The target is a DUF2004 domain-containing protein from Acinetobacter, possibly a single domain of it: MNKELSARAVLQQAAINSTHPFHNAILEFIQHHLDEIETSYWQKYFHTAQPSLIQVVEKLEFKSNTLPDDELDIEEMTYYENHLDFSLPDEISQYVICVVFEEDSIIDVCMES

The starting design is a 91-residue minibinder: SPLENKAIRLSTRLLRLMYHTSDVDLINRLAEAIKRKLRRYVEDRDVAERLIDLVDEYVDSGGDDDVLDEILDVIAEHFGIPRRVLNRVKQ

Here is the predicted structure of the unmutated complex.
Amino acid sequence: MNKELSARAVLQQAAINSTHPFHNAILEFIQHHLDEIETSYWQKYFHTAQPSLIQVVEKLEFKSNTLPDDELDIEEMTYYENHLDFSLPDEISQYVICVVFEEDSIIDVCMES
Amino acid sequence: SPLENKAIRLSTRLLRLMYHTSDVDLINRLAEAIKRKLRRYVEDRDVAERLIDLVDEYVDSGGDDDVLDEILDVIAEHFGIPRRVLNRVKQ
């Protein structure tokens, strides 16, 4: 299974359907950043001062869970493989939307720093 | 720095795993992994040593919630992370 593709599909579904169980996590992520980032960023990357949830989700960038010169034990590696992080373009924010898997199922979506 | 921020994010994920397990051997290995990240990637040495000492205290106390809260408070203050975001550790 391609976890990144599955995660992106769920984020898109959650963005367009306000009753989706993960819709509010996407709202929180976007609202936090609308409150903190200059309007010029949104105009540059999204051509609007107020992007829709789906506009933001479609431009999220997948981020690695690795650090240079860090050794992971098997429990660390297994745990991190179940957390897929997505961030806003251009490294503008330390925050990610994290899609959490249990085996092949997505069980949570949350904003993390 | 981007590396410091990532190290803190990965460390808080390990804190969450520690909070939700009763496996003592796993808890000890996760604590060592957290301390390694703090030593290597946290630029302010005093903050790194403070957090490392608190992680040791958390393990030594058998998971005292007040100690965990202090770890999260130090992280929130030094790295500018809202405490509500860090509260996911206990969820």

The site spans an acidic target loop around L67, a helix carrying E76, Y79 and Y80, and strands bearing D85 and E112, with Q94 and Y95 alongside. All structures and outcomes here are computed predictions of the interface, not measurements. Each design edits the binder sequence of the reference, the best design so far.

Q: Should L17->I + A33->V + R40->K bind worse than the starting reference?

A: Yes, it is predicted to bind far worse. Binder I17 still rests on target Y79, K40 keeps the hydrogen bond to the target D69 backbone, and V33 only grazes the surface. Elsewhere, binder R13, L14 and R36 lose contacts with target H83, Y80 and E76, respectively. The helices may sit differently, but no single edit can be blamed.

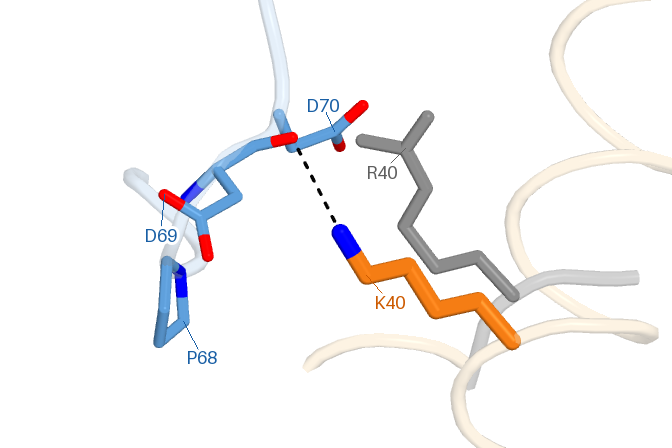
R40->K beside target P68, D69 and D70, with the old side chain gray, the new one orange and target residues blue. The close-ups each come from a single predicted structure, whose polar contacts are dashed; the discussion ignores those that don't recur across predictions.

Q: Is N5->D predicted to be affinity-enhancing, affinity-reducing or affinity-neutral?

A: Affinity-enhancing, in the model. In binder helix 1, the asparagine only brushes target Q94, whereas the similarly sized aspartate packs against it. That closer fit may explain the gain. D5 is carried forward.

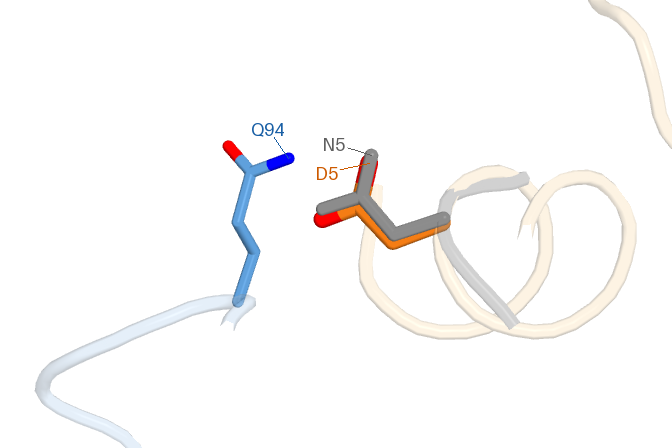
N5->D beside target Q94.

Q: Say whether L26->V + K37->Y + P82->L raises predicted binding.

A: It does. In binder helix 2, Y37 trades lysine's salt bridges with target D70 and E76 for a hydrogen bond to D70, while still packing against target L67. Binder V26 draws back from target E75. In a binder loop, L82 reaches target H32 and makes a backbone hydrogen bond to target Y95. The credit cannot be divided, and all three edits join the reference.

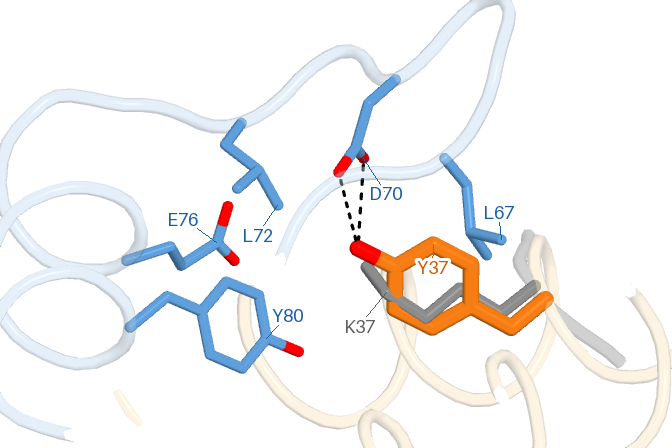
K37->Y among target L67, D70, L72, E76 and Y80.

Q: Would K6->S + Y37->L + L82->Y be expected to bind worse than the reference?

A: Yes, far worse. Binder L37 loses target D70 and hardly reaches target L67, while binder L14 and Y41 also lose contacts. S6 still hydrogen-bonds to target T66, and Y82 adds a hydrogen bond to target E36. Losing the ring and hydroxyl at position 37 is a plausible cause, though not an isolated one.

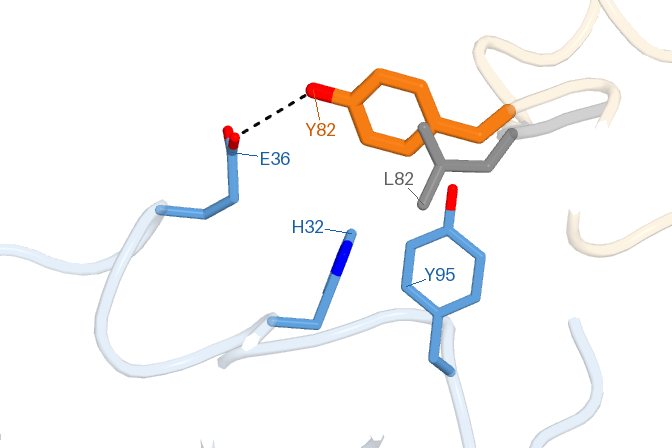
L82->Y near target H32, E36 and Y95.

Q: Categorise the predicted effect of I81->K on affinity: enhancing, reducing or neutral.

A: Strongly reducing. The lysine keeps this loop position's contact with target S113 and adds a hydrogen bond to target Q94. However, binder R9, R13 and F79 lose backbone-mediated hydrogen bonds to target S113, Y79 and Q94. A long, charged side chain here seems to unsettle more than it contributes.

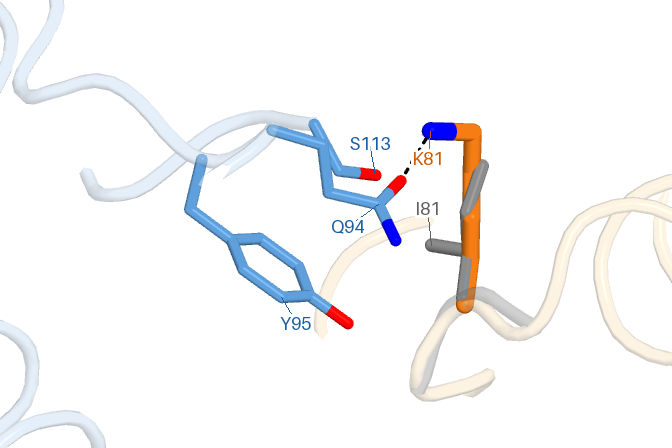
I81->K beside target Q94, Y95 and S113.

Q: Does D5->L + F79->T + G80->N raise modelled binding?

A: It doesn't; it lowers it sharply. In binder helix 4, T79 loses the backbone hydrogen bond that F79 makes to target Q94. Positions 5 and 80 have only glancing contacts before and after. Glycine permits turns that many residues resist, so the loop may also be strained, but the edits' effects cannot be separated.

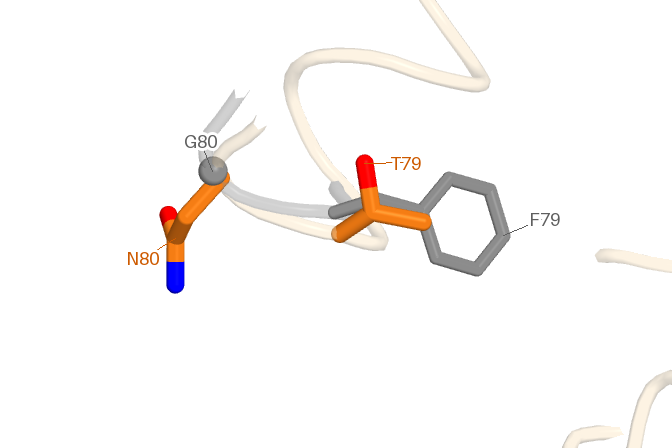
G80->N and F79->T, with no target residue near enough to draw.

Q: Should P2->A bind worse than the reference?

A: No, predicted binding is about the same. At the start of helix 1, proline only skims target E91, and alanine makes no lasting contact, so there seems little to lose. The reference keeps P2.

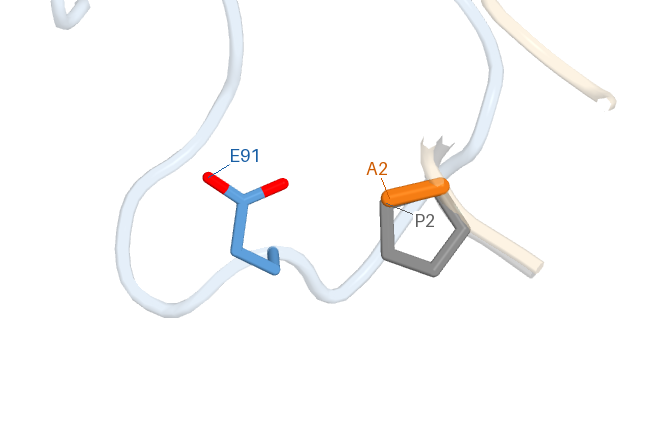
P2->A near target E91.

Q: Is L3->F + R36->P + Y41->L computed to enhance affinity, reduce it or leave it unchanged?

A: It is computed to reduce it greatly. All three positions disengage: binder L3's packing against target P68 goes, as do R36's hydrogen bond to the target E71 backbone and Y41's hold on target L67 and P68. Proline may also distort helix 2. Together, the losses suggest that gripping this target loop matters.

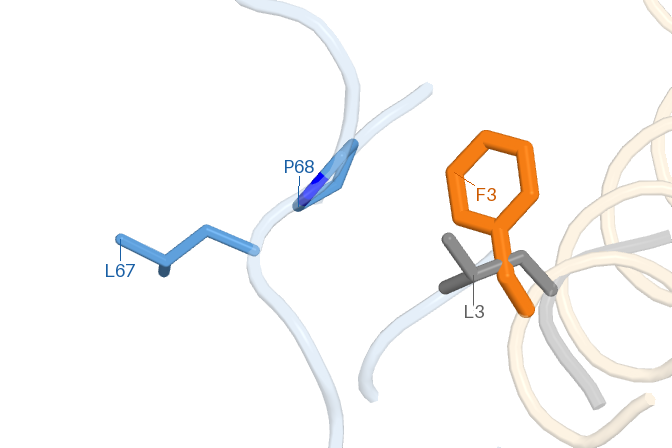
L3->F near target L67 and P68.

Q: Say whether Y37->R should raise binding.

A: It shouldn't; predicted binding falls. Arginine keeps contact with target L67 and forms salt bridges with target D70 and E76, much as the original lysine does. Meanwhile, binder helix 1 loses contacts with target Y79 and Y80. Even beside acidic residues, tyrosine's shape appears to suit this position better than a positive charge.

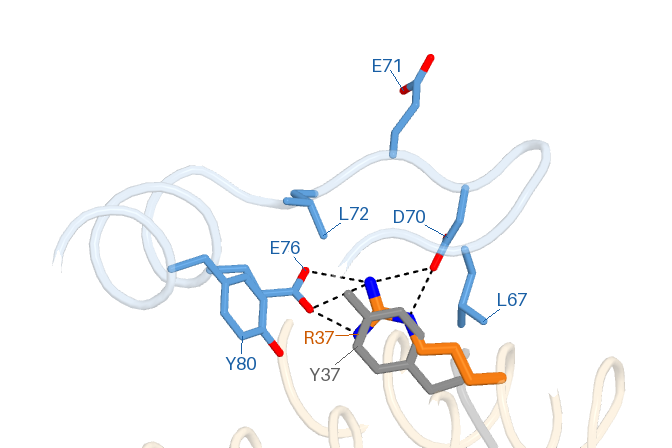
Y37->R among target L67, D70, E71, L72, E76 and Y80.

Q: Is L17->V expected to bind worse than the reference?

A: Yes, worse. Valine still packs against target Y79, but binder L10 and R13 lose backbone hydrogen bonds to target Y80 and Y79. Shorter and branched closer to the backbone than leucine, valine may seat helix 1 less well. The similarly branched isoleucine also appears here in a poorer design, though alongside other edits.

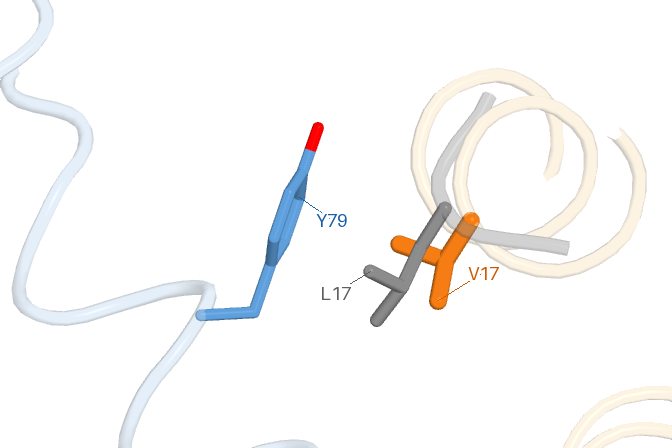
L17->V beside target Y79.

Q: Categorise R13->F + L30->H + R88->M by predicted affinity: enhancing, reducing or neutral.

A: Strongly reducing. The binder cannot be placed reliably, so its new contacts are unknown. In the reference, R13 forms salt bridges with target D85 and E112, which phenylalanine cannot do. Binder L30 lies lightly against target E76, and R88 rests on target C110. Losing R13's charge is a likely but unproven contributor.

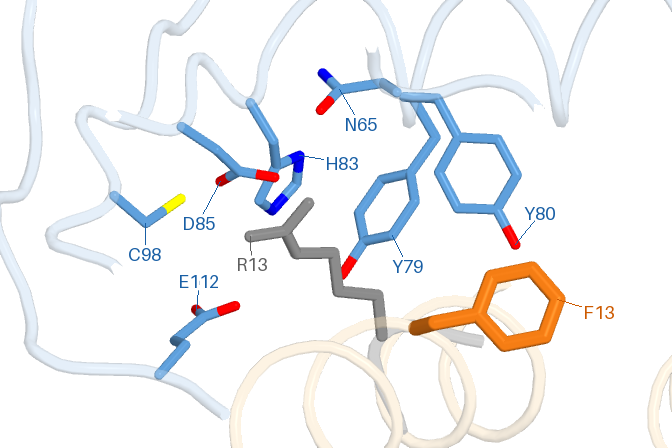
R13->F laid onto the reference pose, with target N65, Y79, Y80, H83, D85, C98 and E112.

Q: Does R88->V raise computed binding?

A: It doesn't; it lowers it. In helix 5, both side chains pack against target C110, and the design even gains polar contacts elsewhere, so the contacts do not explain the drop. Arginine's charge may be useful near target D108 and E112.

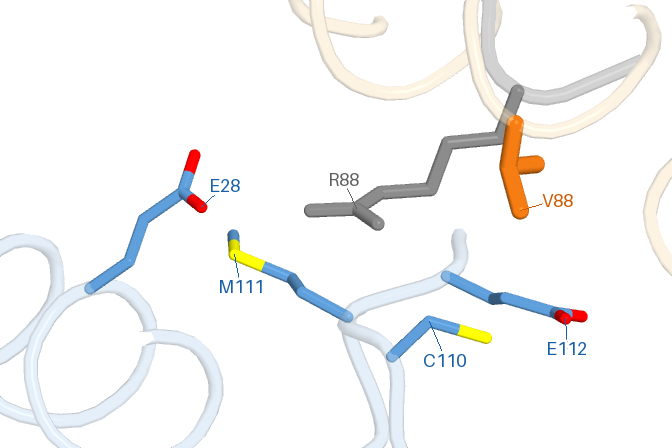
R88->V near target E28, C110, M111 and E112.

Q: Should V85->T bind worse than the reference?

A: Yes, it is predicted to bind worse. This helix 5 valine nestles against target Y95, M111 and E112, whereas threonine only brushes target Y95, M111 and S113. The two side chains are nearly the same size, so replacing a methyl with a hydroxyl probably costs nonpolar packing.

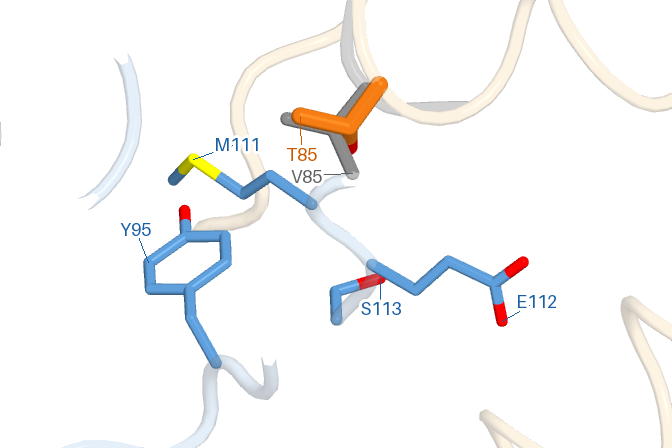
V85->T among target Y95, M111, E112 and S113.

Q: Is K6->L predicted to be affinity-enhancing, affinity-reducing or affinity-neutral?

A: Affinity-neutral, in the model. In helix 1, leucine gives up lysine's hydrogen bond to the target T66 backbone, keeps contact with target L67 and adds packing against target N65. The exchange appears to balance out, and the reference keeps K6.

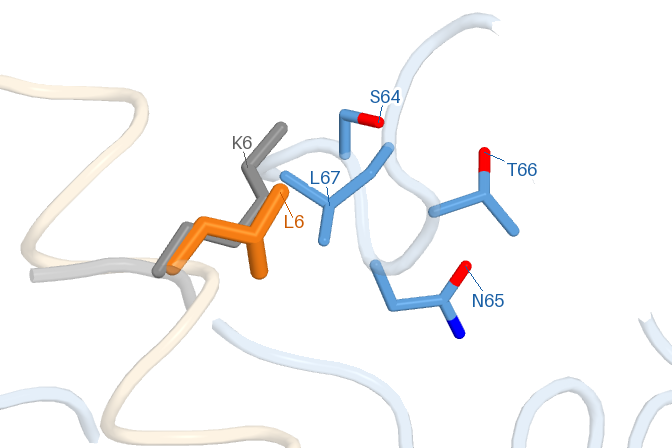
K6->L beside target S64, N65, T66 and L67.

Q: Say whether R9->I + T12->V + R16->V raises predicted binding.

A: It doesn't; it lowers it greatly, and no dependable arrangement of the complex emerges. In the reference, binder R9 hydrogen-bonds to the backbone of target Q94 and S113 and lies against target V96, while binder T12 and R16 make little contact. Isoleucine cannot supply those bonds, making R9->I the likeliest cause among these helix 1 edits.

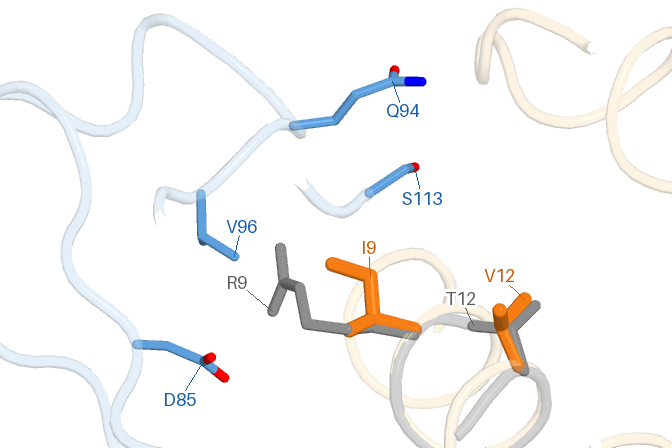
R9->I and T12->V laid onto the reference pose, with target D85, Q94, V96 and S113.

Q: Would R16->M + R29->K + Y41->R be expected to bind worse than the reference?

A: Yes, far worse. Its placement is too uncertain to read new contacts. In the reference, binder R29 pairs with target D73 and E75, Y41 holds target L67 and P68, and R16 grazes target Y79. Lysine's shorter reach or the missing aromatic ring could matter, but neither is tested alone.

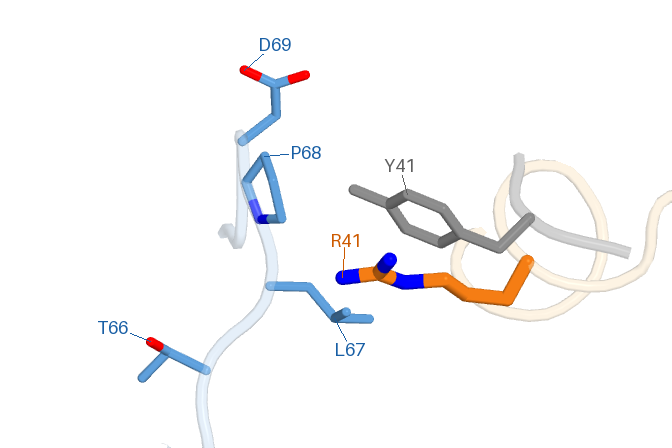
Y41->R laid onto the reference pose, with target T66, L67, P68 and D69.

Q: Categorise the predicted effect of P2->A + S22->D + A33->V on affinity: enhancing, reducing or neutral.

A: Enhancing. In helix 2, V33 lightly touches target L72 and Y80 as well as E76, which alanine already reaches. Binder R29 shifts a salt bridge from target E75 to E76, and binder Y37 gains a hydrogen bond to target Y80 as binder L10 loses one. A2 remains peripheral, and D22, in a loop, makes no stable contact. P2->A alone is neutral, and A33->V also occurs in a much poorer design, so the cause is unresolved. All three edits are carried forward.

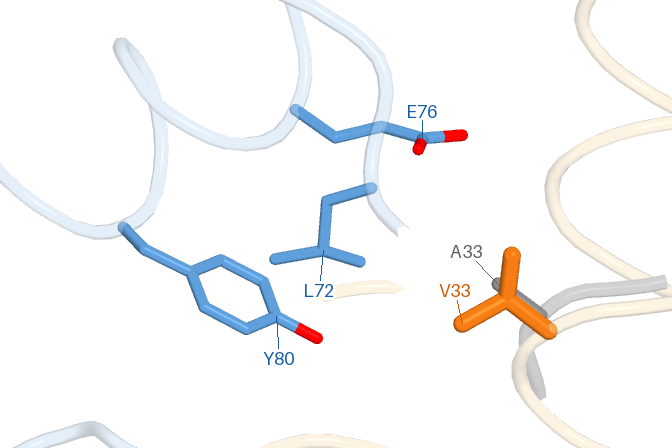
A33->V near target L72, E76 and Y80.

Q: Does R13->A + Y41->G + R88->S raise modelled binding?

A: It doesn't; it lowers it sharply, leaving no trustworthy model of the complex. These small residues cannot reproduce binder R13's salt bridges with target D85 and E112, R88's with target D108 and E112, or Y41's packing against target L67 and P68. Each edit's share is unknown, and the reference stands.

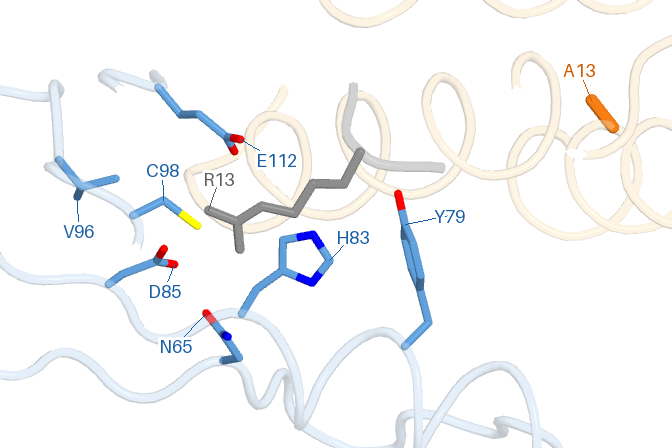
R13->A laid onto the reference pose, with target N65, Y79, H83, D85, V96, C98 and E112.

The best design overall carries P2->A + N5->D + S22->D + L26->V + A33->V + K37->Y + P82->L. Its interface is modelled with confidence, and it is predicted to bind far better than the start.

Its sequence is: SALEDKAIRLSTRLLRLMYHTDDVDVINRLAEVIKRYLRRYVEDRDVAERLIDLVDEYVDSGGDDDVLDEILDVIAEHFGILRRVLNRVKQ

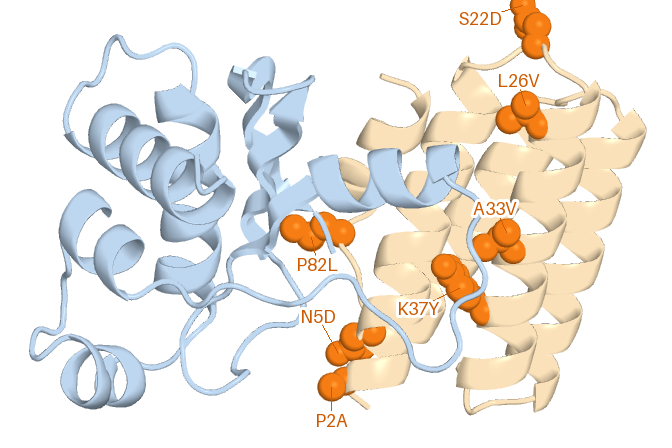
The final complex, with the target pale blue, the binder pale orange and side chains that differ from the start as orange spheres.

Against this target, the predictions favor a binder that combines long arginines with close nonpolar packing. In helix 1, R9 reaches the target backbone at Q94, and R13 pairs with target D85 and E112, while leucines at 10, 14 and 17 cover target Y79 and Y80. In helix 2, tyrosines at 37 and 41 hold the target loop around L67, and R29 and R36 meet nearby acids. Support for several of these positions comes only from contacts or combined edits.

Single edits give firmer guidance. The predictions favor aspartate at binder position 5, leucine at 17, tyrosine at 37, nonpolar isoleucine and valine at 81 and 85, and arginine at 88, while positions 2 and 6 tolerate the changes tried alone. They argue against shortening 17 or 88, making 85 polar, or putting a positive charge at 37 or 81, where new polar contacts come at the expense of existing ones.